An aspartate sits on a loop just ahead of a helix in the target, a bacterial STAS domain-containing protein. With two neighbouring serines, it forms a polar patch on a surface that also offers hydrophobic and charged side chains. The binder is a helical minibinder of 79 residues. All structures and binding outcomes described here come from computational prediction, not from measurement.

Target sequence (possibly one domain of the protein): MVSITCEEHDGVIVMSVDGEFFLDSIDYAEEMWKKQVAKRPKVIGINCKNIKFVDSSAIGILVKFLHSAMRAHIEMIIYDLSGTILNVFKTAKLGNFFNIMNGKQFEKIYLQQGRRGPHKK

Starting binder: SDKIWEKFEKFLEKFIEDQPEDIREEIREEAKEERKNFMKELKKEGFEELSEEAKYLAYDKFFGKIIIAYIARFFKANQ

At the start, this aspartate, target D55, meets Y56 and D60 of the binder's third helix. Further along that helix, I71 and F75 reach hydrophobic target residues including V63, L66 and F97, while the binder's first helix lays F11 against target L23 and I26. Each design is compared with its parent, the best design up to that point, and all edits are to the binder.

## Design 1: F8Y

F8Y, in the first helix, is predicted to weaken binding. The phenylalanine rests against target L23 and D55, whereas tyrosine keeps only L23. Binder Y56 also stops packing against target D55, so the added hydroxyl may disturb the fit around the aspartate.

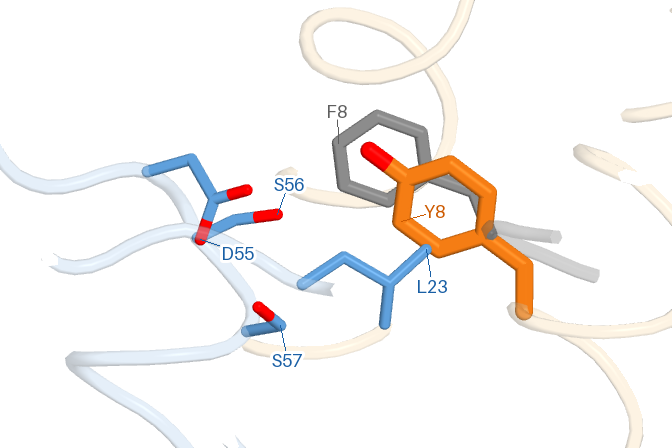
F8Y beside target L23, D55, S56 and S57, with the old side chain in gray, the new one in orange and target residues in blue. Throughout, dashed lines are the polar contacts of just the one model drawn; some don't hold up in repeat predictions, and the text doesn't count them.

## Design 2: N37E

With N37E, in the second helix, predicted binding is improved. Neither residue makes a lasting contact with the target, and the only change is that binder F8 leaves target D55, so the contacts do not explain the gain. N37E is carried forward.

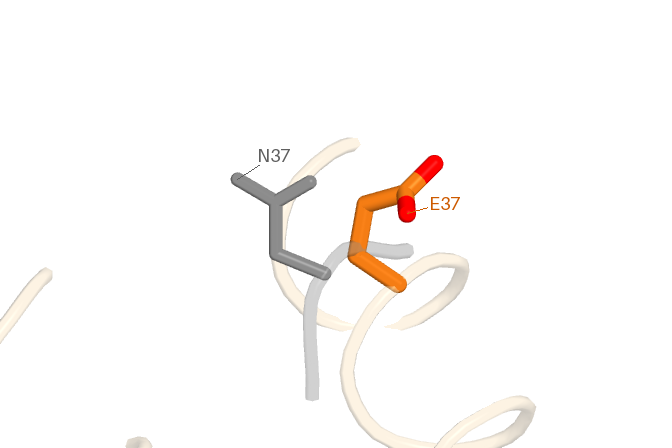
N37E, with no target residue near enough to be drawn.

## Design 3: I67V and F74L

Together, I67V and F74L in the third helix are expected to reduce affinity greatly. Position 67 shifts from target S56 to G60, leucine keeps position 74's contact with target H67, and binder I71 loses target L94. Shrinking two side chains may loosen this helix's fit, but their effects cannot be separated here.

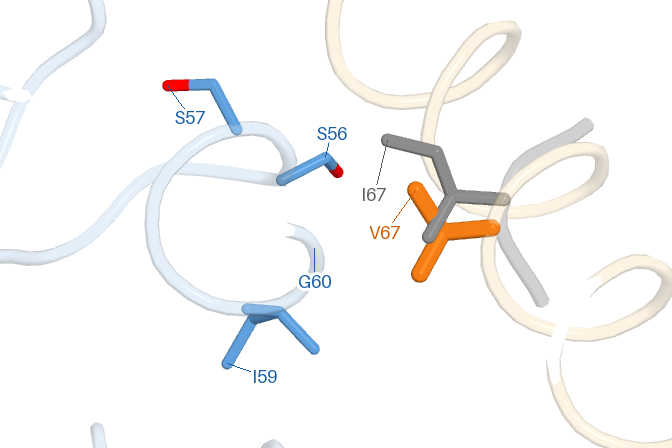
I67V with target S56, S57, I59 and G60.

## Design 4: E17K and D60F

The design carrying E17K and D60F is predicted to bind far worse, and it cannot be placed reliably on the target. In the parent, E17 of the first helix only grazes target K64, while D60 hydrogen-bonds to both the side chain and backbone of target S56. Losing those bonds is a plausible cause, though the charge reversal at 17 could contribute.

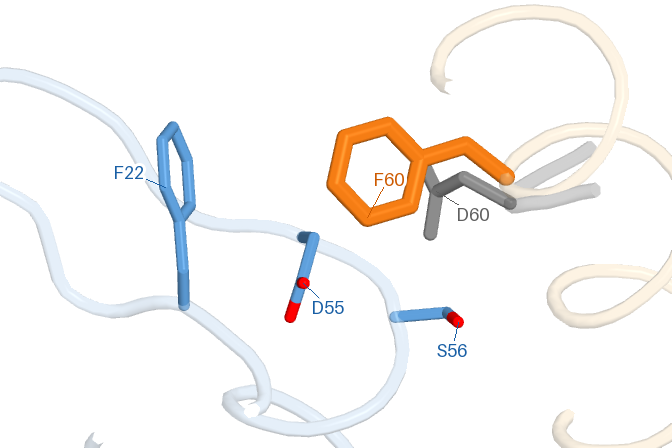
D60F laid onto the parent's pose, near target F22, D55 and S56.

## Design 5: F11V

F11V underperforms in silico. The ring spans target L23, I26, S57 and G60, and valine reaches only L23. In this parent, the short side chain seems to leave too much of the patch uncovered.

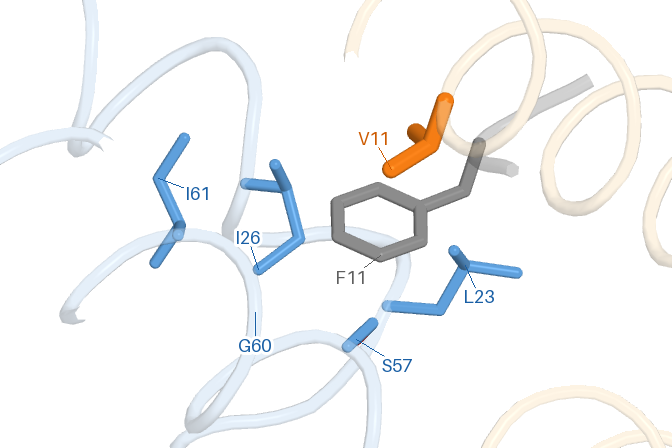
F11V facing target L23, I26, S57, G60 and I61.

## Design 6: I67N and F74R

Combining I67N with F74R sharply reduces predicted binding, and no dependable bound arrangement emerges. The parent's I67 lies against target S56, and its F74 against target H67. Polar replacements probably suit this hydrophobic face of the binder poorly, although either edit could be responsible.

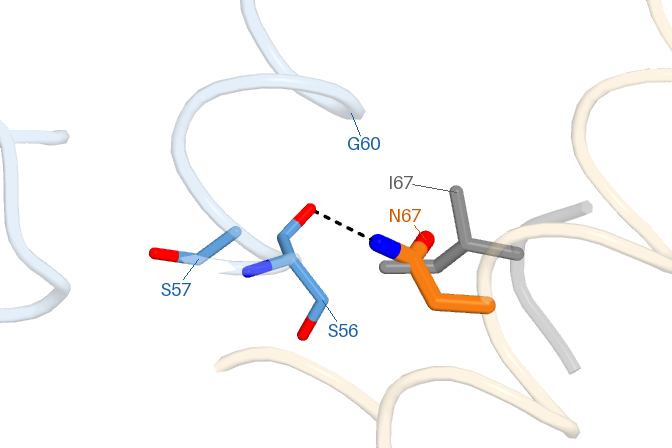
I67N with target S56, S57 and G60.

## Design 7: F11H

F11H is expected to reduce affinity. Histidine retains target L23, I26 and S57 but loses G60, and binder F15 comes away from target V63. A smaller, more polar ring appears to be a poorer match for this largely nonpolar patch.

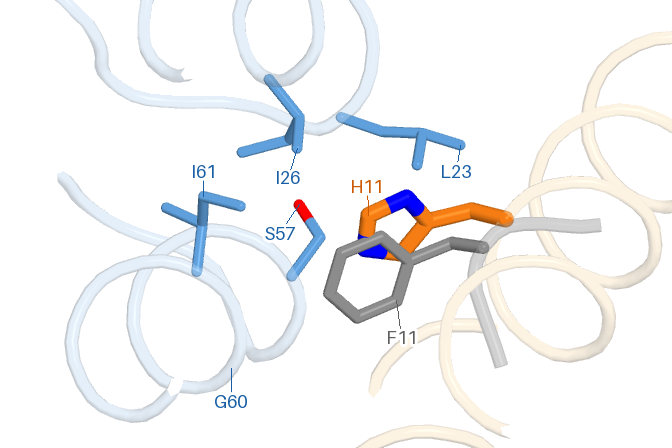
F11H facing target L23, I26, S57, G60 and I61.

## Design 8: F15L

F15L, one turn along the first helix, is predicted to strengthen binding. Leucine stays on target G60 and trades target V63 for K64. Binder Y56 gains target F22, binder D60 packs against target S56, and the backbone of binder G64 hydrogen-bonds to that serine, though contacts from binder F8 to target L23 and binder I71 to target F97 disappear. The smaller side chain may let the third helix settle onto the polar patch. F15L joins N37E in the parent.

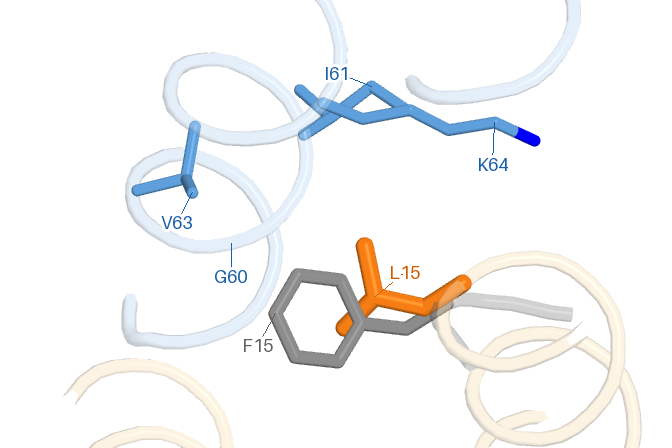
F15L with target G60, I61, V63 and K64.

## Design 9: D60F

On its own, D60F is predicted to weaken binding severely, leaving the binder without a reliable placement. The aspartate sits close to the like charge of target D55, yet its two hydrogen bonds to target S56 apparently outweigh any repulsion. A phenyl ring cannot make those bonds and may also be too bulky. The large loss thus occurs even without E17K.

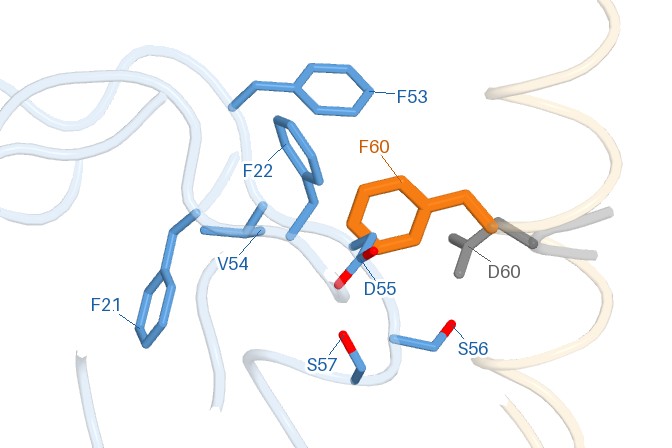
D60F laid onto the parent's pose, among target F21, F22, F53, V54, D55, S56 and S57.

## Design 10: F11M and Y56H

With F11M and Y56H, predicted binding is greatly reduced, and the complex is too uncertain for new contacts to be read. In the parent, F11 covers target L23, I26, S57, G60 and I61. Binder Y56 lies against target F22 and D55, hydrogen-bonding to D55 and the backbone of target L23. Two well-connected positions change at once, so neither can take the blame alone.

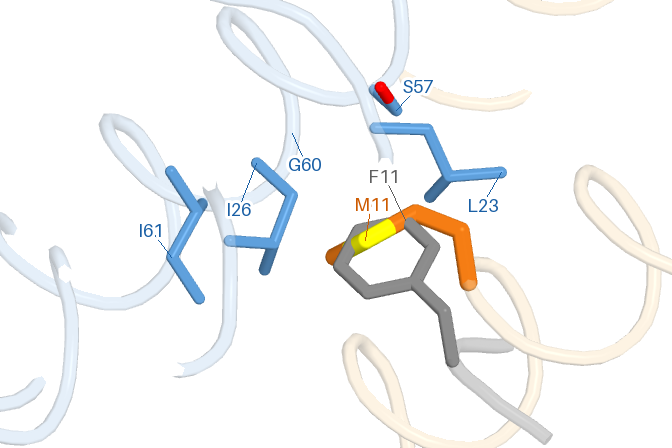
F11M facing target L23, I26, S57, G60 and I61.

## Design 11: I71A

I71A leaves predicted binding essentially unchanged. Isoleucine sits against target V63 and L94, which alanine only brushes. Binder I68 picks up target A92, perhaps compensating, so bulk at 71 seems dispensable here. The parent keeps I71.

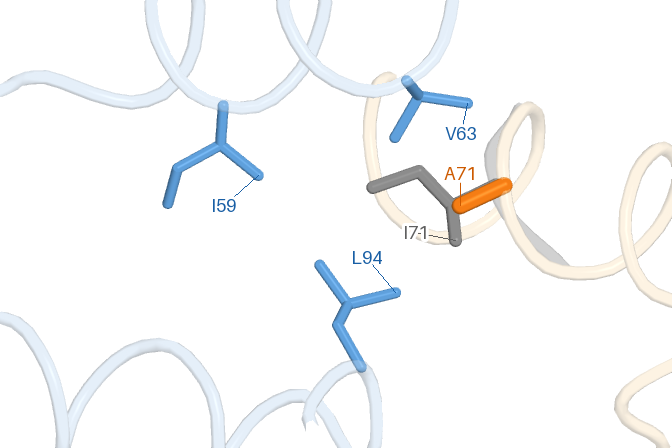
I71A with target I59, V63 and L94.

## Design 12: F75K

F75K, near the end of the third helix, performs about as well as the parent in silico. The ring contacts target V63, L66 and F97. Lysine keeps F97 and adds a hydrogen bond to the backbone of target K93, while binder F74 also reaches target F97. These gains may offset the lost packing, and the edit is not retained.

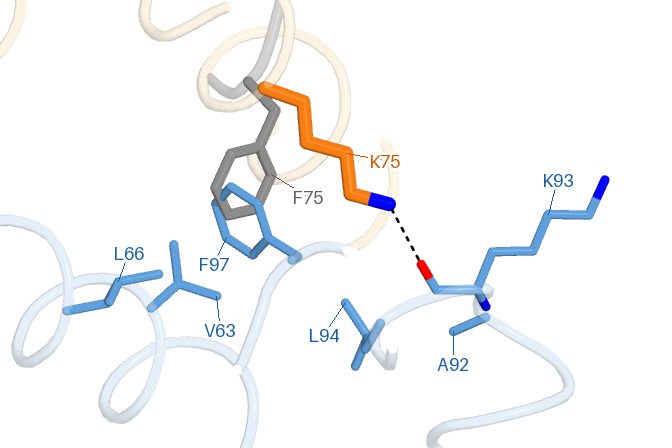
F75K with target V63, L66, A92, K93, L94 and F97.

## Design 13: E30K and I67V

E30K paired with I67V is expected to enhance affinity. Binder position 30, in the second helix, has no persistent target contact before or after, and valine touches target S56 as isoleucine does. The backbone of binder D60 gains a hydrogen bond to target S56, while binder L15 and Y56 lose target K64 and F22, respectively.

Neither edit is isolated, and both are carried forward. Since valine is tolerated here, suspicion in design 3 shifts toward F74L, although the parents differ.

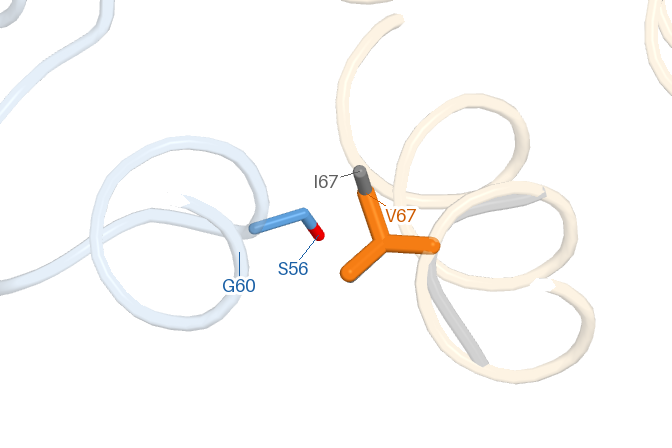
I67V with target S56 and G60.

## Design 14: A77L

The A77L design is predicted to bind worse. This position near the binder's C-terminus makes no sustained target contact as either alanine or leucine, and the contacts offer no explanation.

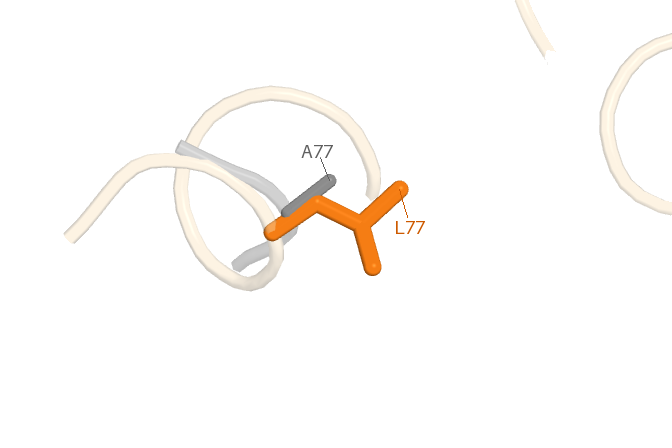
A77L, with no target residue near enough to be drawn.

## Design 15: Y56F

Y56F strongly underperforms in silico. Tyrosine both packs against and hydrogen-bonds to target D55, whereas phenylalanine hardly reaches it. The two differ only by a hydroxyl, which suggests that this hydrogen bond holds the ring in place and anchors the interface.

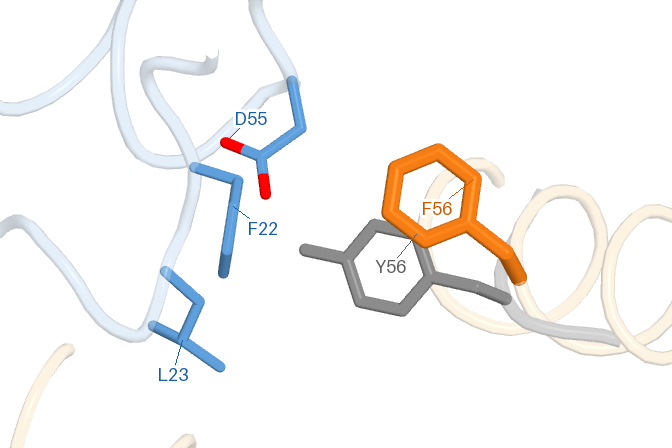
Y56F with target F22, L23 and D55.

## Design 16: F11V

Made on the current parent, F11V leaves predicted binding about the same. Valine loses target G60 and I61 but keeps L23, I26 and S57, more than it does in design 5. Binder F8 now meets target L23, and binder K14 meets target E30 and I61. Neighbours appear to cover for the missing ring, so the cost of an edit can depend on the surrounding sequence. The parent keeps F11.

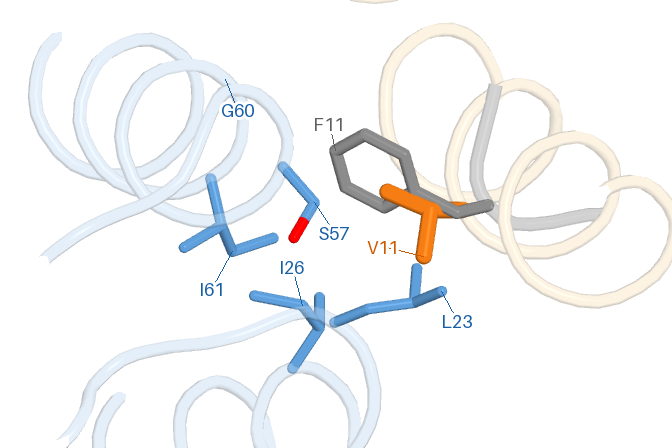
F11V facing target L23, I26, S57, G60 and I61.

## The resulting binder

The best design overall is design 13, which carries F15L, E30K, N37E and I67V. It is predicted to bind far better than the starting binder, and its interface is modelled with confidence.

Final sequence: SDKIWEKFEKFLEKLIEDQPEDIREEIREKAKEERKEFMKELKKEGFEELSEEAKYLAYDKFFGKIVIAYIARFFKANQ

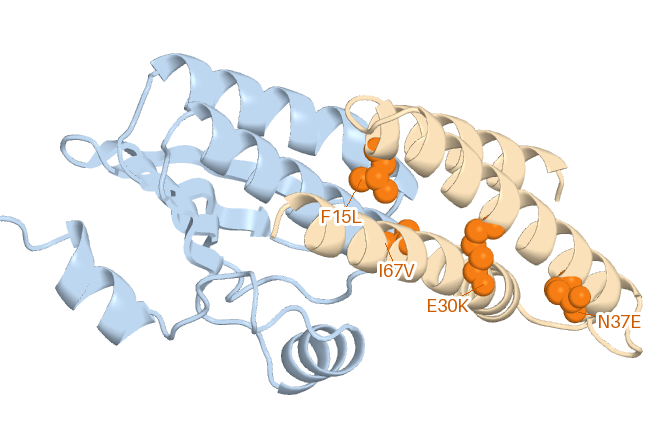
The final complex, with the target in pale blue, the binder in pale orange and the side chains that differ from the start as orange spheres.

## What the target wants

The predictions favor precise hydrogen bonding at target D55 and S56. That means tyrosine at binder position 56 and aspartate at 60, despite the nearby like charge, with support from the backbone of binder G64. Phenylalanine at either 56 or 60 brings a large predicted loss.

Around this polar core, they favor hydrophobic side chains of suitable size. Phenylalanine is the most dependable choice at binder position 11, where histidine falls short and valine is tolerated in only one of two parents. Leucine is preferred to phenylalanine at 15, and phenylalanine to tyrosine at 8. Valine or isoleucine at 67 works alongside F74, whereas shrinking both positions or making both polar is best avoided.

Binder positions 71 and 75 are more forgiving, accepting alanine and lysine in separate designs. In the final model, binder K7, K14, E17 and D18 form salt bridges with target D24, D27, K64 and R71, respectively, though none is tested alone. Positions without steady target contact can also shift predicted binding in either direction, as N37E and A77L show.